# Shaping a nanobody against a peptidylprolyl isomerase

The target is a peptidylprolyl isomerase, an enzyme that interconverts cis and trans peptide bonds before proline. Its site is an aromatic pocket rimmed by loops and charged side chains.

Target sequence: MSQVEIQRITPGDGKTFPKTGDLVSIHYVGTLENGKKFDSSRDRGKPFQTNIGVGQVIKGWDEAIPKLSLGEVARLTIPGPLAYGSRGFPGLIPPNATLIFEVELLGIN

Starting nanobody: QVQLQESGGGLVQPGSSLRLSCAASGFTGEFLYSAWVRQAPGKGPEWVSSINDKGGETWYATSVKGRFSISRDNPSKTLYLQMNSLRPEDSAVYYCARTDNGLPRDGFEYRGQGTQVTVSS

Predicted structure:
């Protein structure tokens, strides 16, 4: 069974975790396994916001982000089945690609 | 209400060029990813081209690479597809799809009604 690997980089508060449906604010940098950056909210200068745990974003985020506490920086290694699977994201993410995200959980609600 | 509207299709001869446009209305944010997808009668959707938020990265299906060029104008929120050296197999309804989600699970949430391109002698 595929799982997201979480490598903790900077601890968060250890107490405040996103719940299903919470609006999270996150800076992220996404790369392929070969190191090629495919997206970055930091390059846009604005955190990305989404409701977590409800299917708005890839499964790997919905599973991993709730395990981070407020302020945490972590590296997520998300296998293809929990990302874009065999379809990929045409032009950007190849089929079955593992995605690597460095994420910072900036806010919850 | 966000609406995307494609235009610029038509009936043309092989070897012709067309420029498709996709106008957005009712949207106040910024699109992060944009794509053109085409669908011929009796076939599933076929991805044609994609472009990132600033236009610095573009991607093309092998069947159109070298002939089609995607671009965007961010101030007007307009997406374009320049189609050169058109072939009969390019005949399809062309749809634009755009998203303001960096990690969409189920594809792009904004899609237009499509514009018909027909290439025949």
């Amino acid at each position: 069974m595929s799982q997201v690997e979480i490598q903790r980089i900077t601890p968060g508060d250890g107490k405040t975790f996103p719940k299903t449906g919470d609006l999270v604010s996150i800076h992220y940098v996404g790369t392929l396994e070969n190191g090629k950056k495919f997206d970055s909210s930091r390059d846009r200068g604005k955190p990305f916001q989404t409701n977590i745990g409800v299917g708005q974003v890839i499964k790997g985020w919905d599973e991993a982000i709730p395990k981070l506490s407020l302020g945490e920086v972590a590296r997520l290694t998300i296998p293809g089945p929990l990302a874009y699977g065999s379809r990929g994201f045409p032009g950007l993410i190849p089929p079955n690609a593992t995605l690597i995200f460095e994420v910072e959980l900036l806010g919850i609600n | 209400q966000v609406q995307l509207q494609e235009s610029g299709g038509g009936l043309v001869q092989p070897g012709s060029s067309l420029r498709l446009s996709c106008a957005a209305s009712g949207f106040t944010g910024e699109f992060l990813y944009s794509a053109w997808v085409r669908q011929a009668p009796g076939k599933g959707p076929e991805w044609v081209s994609s472009i990132n938020d600033k236009g610095g990265e573009t991607w093309y299906a092998t069947s159109v690479k070298g002939r089609f060029s995607i671009s965007r104008d961010n101030p007007s929120k307009t997406l374009y597809l320049q189609m050169n050296s058109l072939r009969p197999e390019d005949s399809a309804v062309y749809y634009c799809a755009r998203t303001d989600n960096g990690l969409p699970r189920d594809g792009f949430e904004y899609r237009g009604q499509g514009t018909q391109v027909t290439v025949s002698s």

Numbering is sequential along each chain, not by an antibody scheme. Every structure and binding effect here is computed rather than measured.

In the starting design, our first baseline, CDR3 sets L103 against target V57, W61 and F101, while CDR1, CDR2 and framework W47 meet the rim.

## T to R at position 99

What does a long, charged side chain do early in CDR3? It is predicted to be neutral, and the baseline stays. Binder T99 has no stable contact, whereas arginine reaches target F89. But the pose shifts, and binder L103 trades target V57 and I58 for F38 and D39, so gains and losses may cancel.

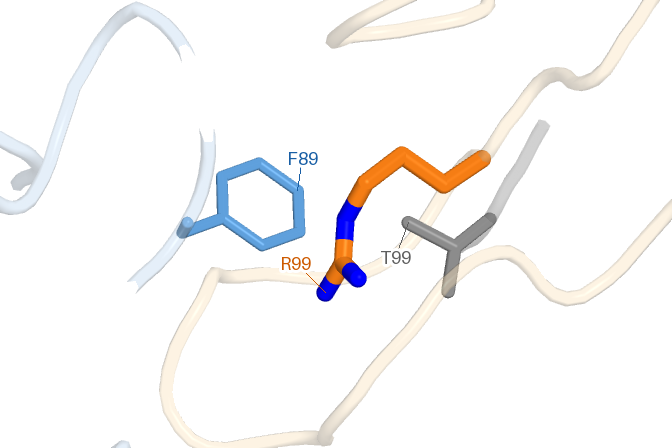
T to R at position 99 near target F89, with the old side chain gray, the new orange and target residues blue. Here and below, any dashes link polar atoms that lie close in one sampled model; the description keeps to bonds found in a majority of the models.

## W to L at position 59

Can leucine stand in for this CDR2 tryptophan? The mutant is a poorer predicted binder, with no reliable placement. Tryptophan covers target G91 and L92 and hydrogen-bonds to the G91 backbone. Leucine has neither its broad face nor its NH group, which may explain the loss.

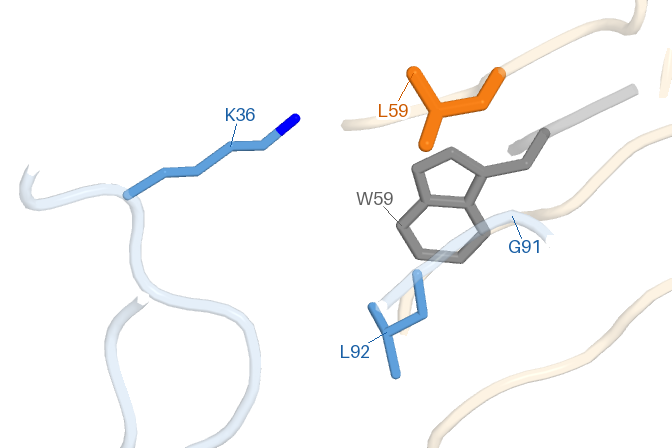
W to L at position 59, with target K36, G91 and L92.

## Y to L at position 33, R to L at position 105

What if CDR1 and CDR3 each take a leucine? The modelled interaction gets weaker, and the pose becomes uncertain. Binder Y33 hydrogen-bonds to target D39, and binder R105 forms a salt bridge with target D62. Leucine side chains can do neither, so either change could be responsible.

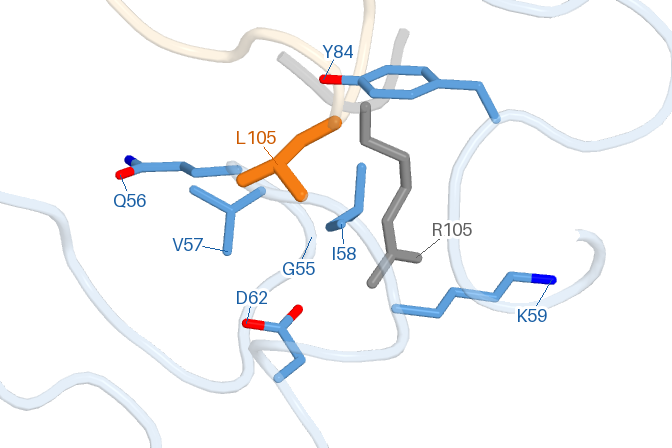
R to L at position 105, laid onto the earlier pose, with target G55 to K59 and D62.

## L to A at position 32

How does a shorter side chain fare here in CDR1? It brings a predicted loss, without a trustworthy pose. Leucine rests against target R44, and alanine's methyl group is probably too short to replace it.

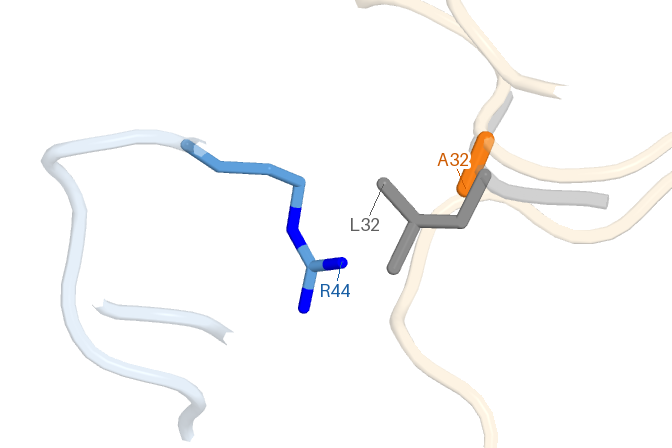
L to A at position 32, with target R44.

## G to R at position 102

What happens when this CDR3 glycine becomes arginine? The change is predicted to be deleterious. Glycine only grazes target Y28, D39, F48 and Y84. The mutant has no dependable pose, but these mostly aromatic surroundings may accommodate a bulky, charged group poorly.

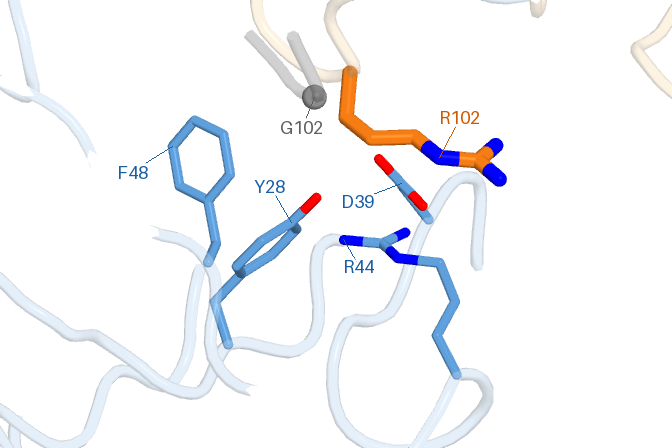
G to R at position 102, with target Y28, D39, R44 and F48.

## N to S at position 101

Does one polar residue serve as well as another in CDR3? Serine weakens the modelled interaction and leaves the placement unclear. Asparagine lies against target F48 and hydrogen-bonds to the backbone of target Q56, a span that serine may not cover.

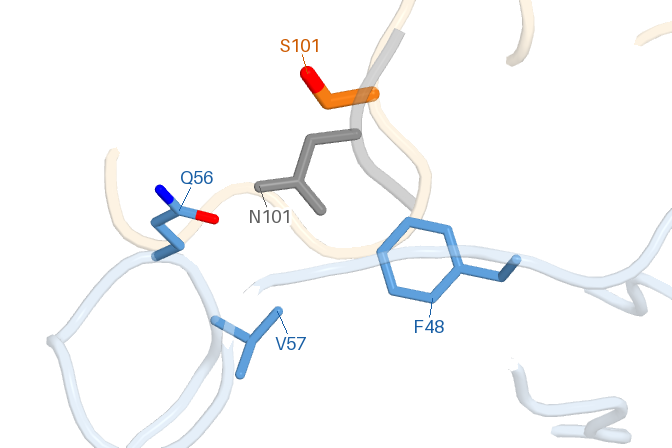
N to S at position 101, with target F48, Q56 and V57.

## D to Q at position 53, G to M at position 102

What do glutamine in CDR2 and methionine in CDR3 do together? They give a predicted gain and become the baseline.

Binder D53 merely brushes target R44, and glutamine finds no lasting partner. Methionine, unlike glycine, nestles against target F38, D39, F89, L92 and I93, while its backbone hydrogen-bonds to target D39 and Y84. Elsewhere, binder Y33 and D100 gain hydrogen bonds as W59 and N101 lose theirs. Filling a hydrophobic hollow is the likely explanation, although the pairing prevents crediting methionine alone.

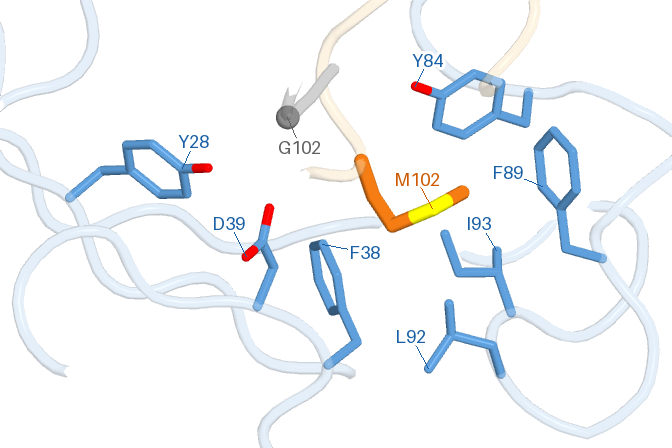
G to M at position 102, with target F38, D39, Y84, F89, L92 and I93.

## M to V at position 102, L to R at position 103

How does the pocket receive valine and arginine? The predicted loss is large, and no credible pose emerges. Binder L103 sits among target Y28, F48, W61 and F101, where burying a charge is probably costly. Valine also lacks methionine's reach, so both changes may contribute.

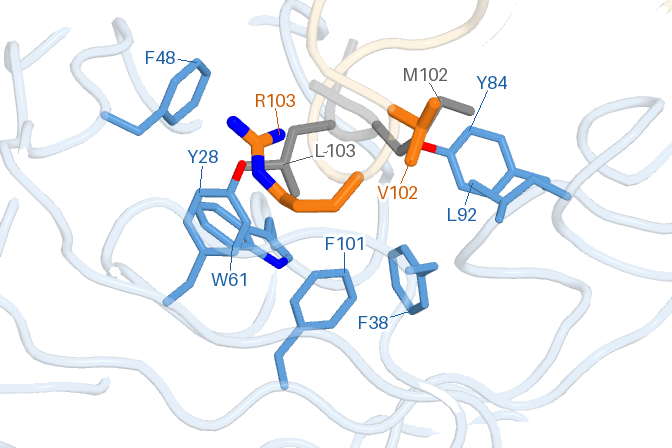
M to V at position 102 and L to R at position 103, with target Y28, F38, F48, W61 and F101.

## L to T at position 32

What about a small, polar residue in CDR1? This mutant is a poorer predicted binder. Leucine now touches target D39, whereas threonine touches target R44. Binder W59 and L103 actually regain some earlier contacts, so the contacts do not readily explain the result.

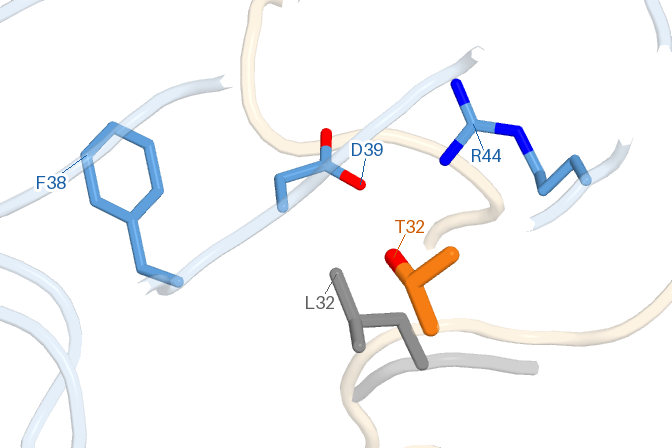
L to T at position 32, with target F38, D39 and R44.

## L to F at position 103

Does an aromatic pocket prefer an aromatic guest? Phenylalanine is predicted to destabilize the complex greatly. Leucine fits among the target's rings while its backbone hydrogen-bonds to target I58 and Y84. A larger, rigid ring may disrupt that fit, though the mutant's pose is too uncertain to show it.

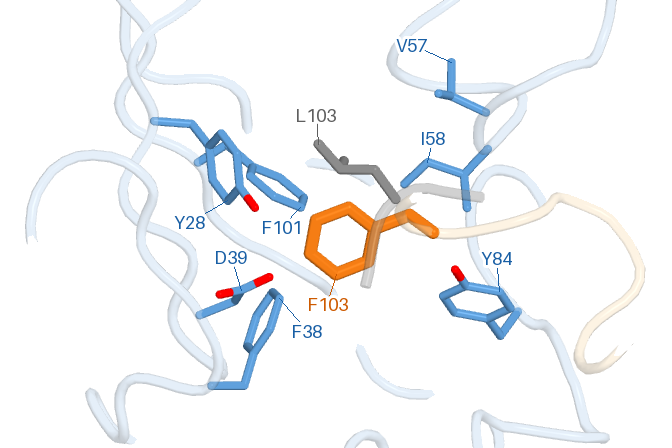
L to F at position 103, with target Y28, F38, V57, I58, Y84 and F101.

## M to I at position 102, R to D at position 105

What follows from adding a branch and reversing a charge in CDR3? The modelled interaction gets far weaker, with no settled pose. Aspartate would probably repel target D62, arginine's partner, and isoleucine may fill methionine's hollow less well. This mutant cannot separate those effects.

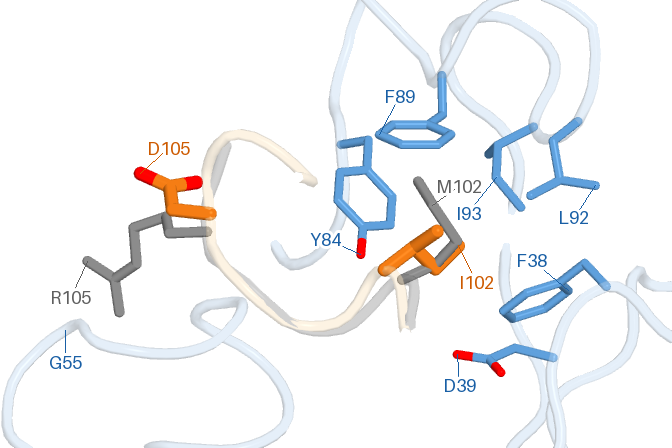
M to I at position 102 and R to D at position 105, with target F38, G55, F89, L92 and I93.

## R to Q at position 105

Can an uncharged amide replace this arginine? The result is a predicted loss. Glutamine touches target V57 and makes a backbone hydrogen bond to target R87, but the salt bridge to target D62 is gone. Binder L103 also loses its bond to target Y84, suggesting that arginine's charge and reach help seat the loop.

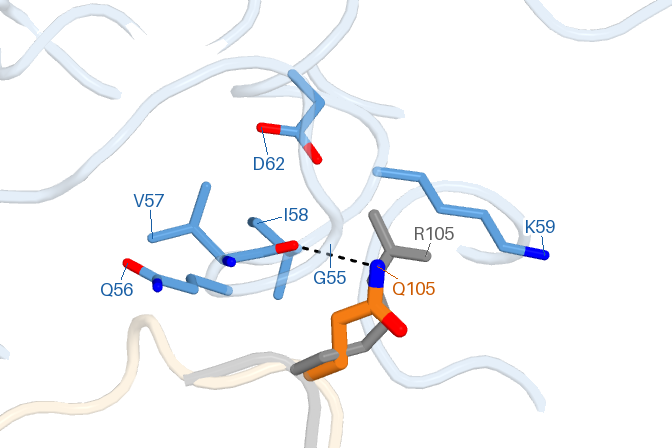
R to Q at position 105, with target G55 to K59 and D62.

## R to H at position 105, G to N at position 107

How do histidine and asparagine fare late in CDR3? They make a much poorer predicted binder that cannot be placed reliably. Histidine, shorter and mostly uncharged, is unlikely to keep the bridge to target D62. Glycine skims target Y84, R87 and F89, where a side chain might cause crowding.

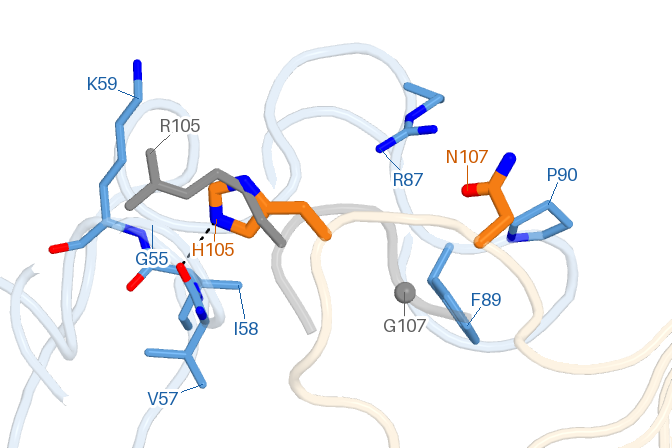
R to H at position 105 and G to N at position 107, with target G55, V57, K59, R87 and F89.

## Y to M at position 33, F to V at position 108

What if CDR1 and CDR3 each exchange a ring for an aliphatic side chain? The pair is predicted to be strongly deleterious, leaving the pose unresolved. Both rings lean on target F89, and the tyrosine also meets target L92 and hydrogen-bonds to the P90 backbone. The replacements probably hold this target loop less well.

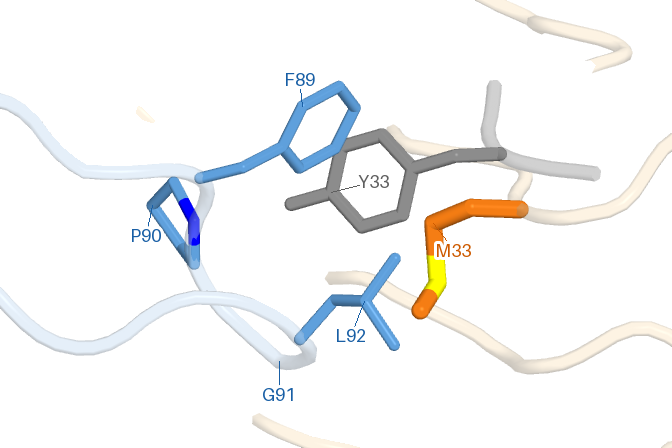
Y to M at position 33, with target F89, P90, G91 and L92.

## P to N at position 104

What does replacing the CDR3 proline do? Asparagine is predicted to stabilize the complex, and this mutant becomes the baseline. Both residues hydrogen-bond to target Y84 through their backbone, so the contacts offer no explanation. Perhaps the loop settles more easily without proline's ring.

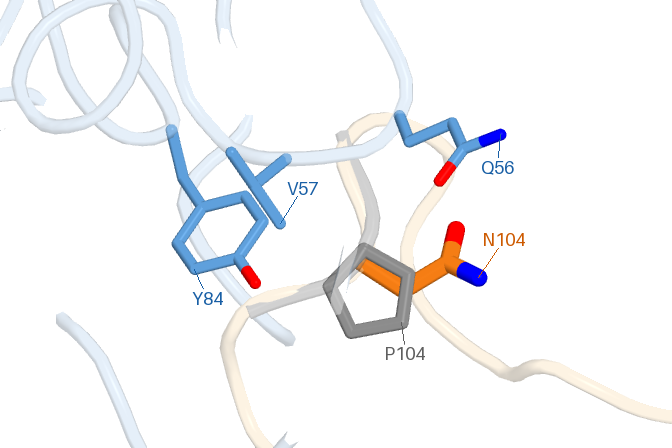
P to N at position 104, with target Q56, V57 and Y84.

## L to Y at position 32, L to D at position 103

How do a ring in CDR1 and an acid in CDR3 combine? They produce a large predicted loss and no convincing pose. Aspartate would put a charge where leucine meets target Y28, F48, I58, W61 and F101. That seems costly, but tyrosine might also crowd target D39.

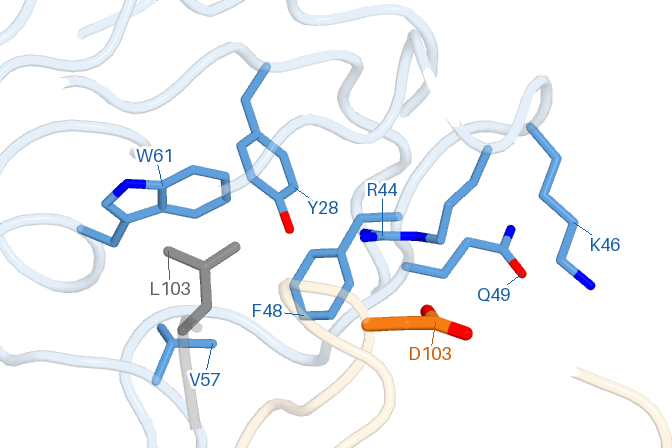
L to D at position 103, laid onto the earlier pose, with target Y28, F48, V57 and W61.

## M to I at position 102

What does isoleucine do here by itself? The modelled interaction gets weaker. Isoleucine keeps most of methionine's packing but loses target I93 and the backbone hydrogen bond to target D39. Binder L103 also loses its bond to target Y84. A long, unbranched side chain appears to suit this hollow better.

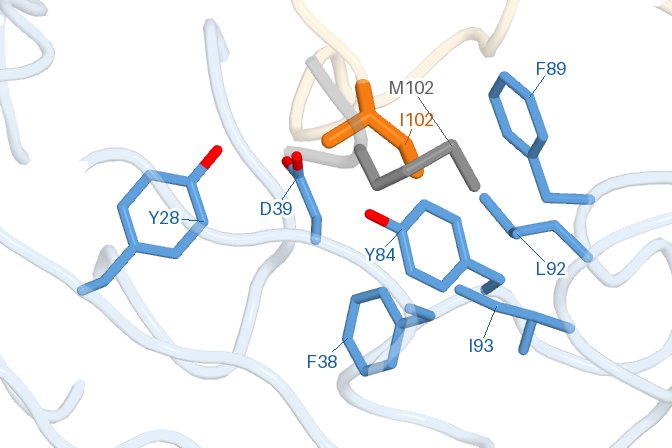
M to I at position 102, with target F38, D39, Y84, F89, L92 and I93.

## D to S at position 100

What happens when serine replaces this CDR3 acid? The mutant is a better predicted binder and becomes the baseline. Aspartate's backbone hydrogen-bonds to target R44, which serine scarcely reaches, so the contacts leave the gain unexplained.

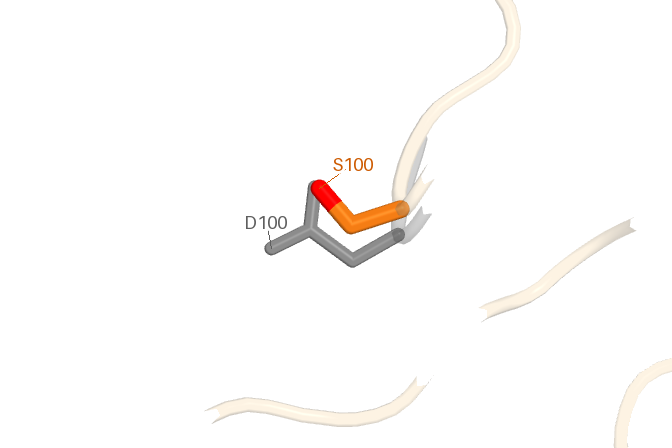
D to S at position 100, with no target residue near enough to draw.

## What this target wants from a binder

The best design is a far better predicted binder than the start, and its interface is modelled with confidence. It carries D to Q at position 53, D to S at position 100, G to M at position 102 and P to N at position 104.

Final nanobody: QVQLQESGGGLVQPGSSLRLSCAASGFTGEFLYSAWVRQAPGKGPEWVSSINQKGGETWYATSVKGRFSISRDNPSKTLYLQMNSLRPEDSAVYYCARTSNMLNRDGFEYRGQGTQVTVSS

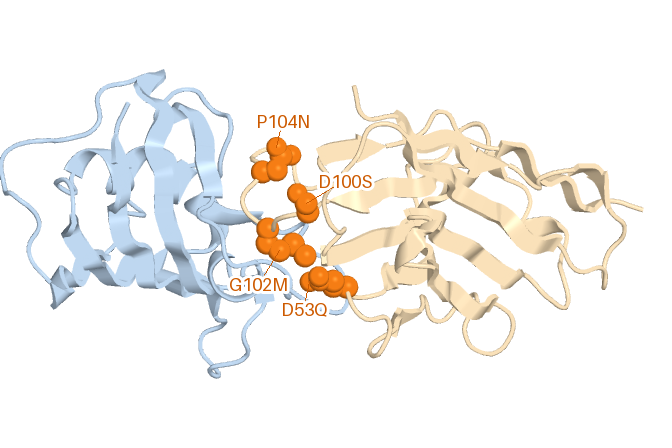
The final complex, with the target pale blue, the binder pale orange and side chains that differ from the start as orange spheres.

The predictions favor a hydrophobic CDR3 tip: long, unbranched methionine at binder position 102, reaching target I93, and leucine at 103 in the aromatic pocket. The loop's backbone hydrogen-bonds to target D39, I58 and Y84, while arginine at binder position 105 pairs with target D62. Nearby on the binder, serine is preferred to aspartate at 100, and asparagine to proline at 104, for less certain reasons.

Around the rim, the predictions favor keeping binder L32 and N101, and presenting the rings of binder Y33, W59 and F108 to the target loop from F89 to L92. The evidence for Y33 and F108 comes only from paired changes.

They disfavor arginine or isoleucine at binder position 102, phenylalanine at 103, loss of the arginine at 105, and smaller side chains at 32, 59 and 101. Paired changes also suggest keeping charge of either sign away from position 103.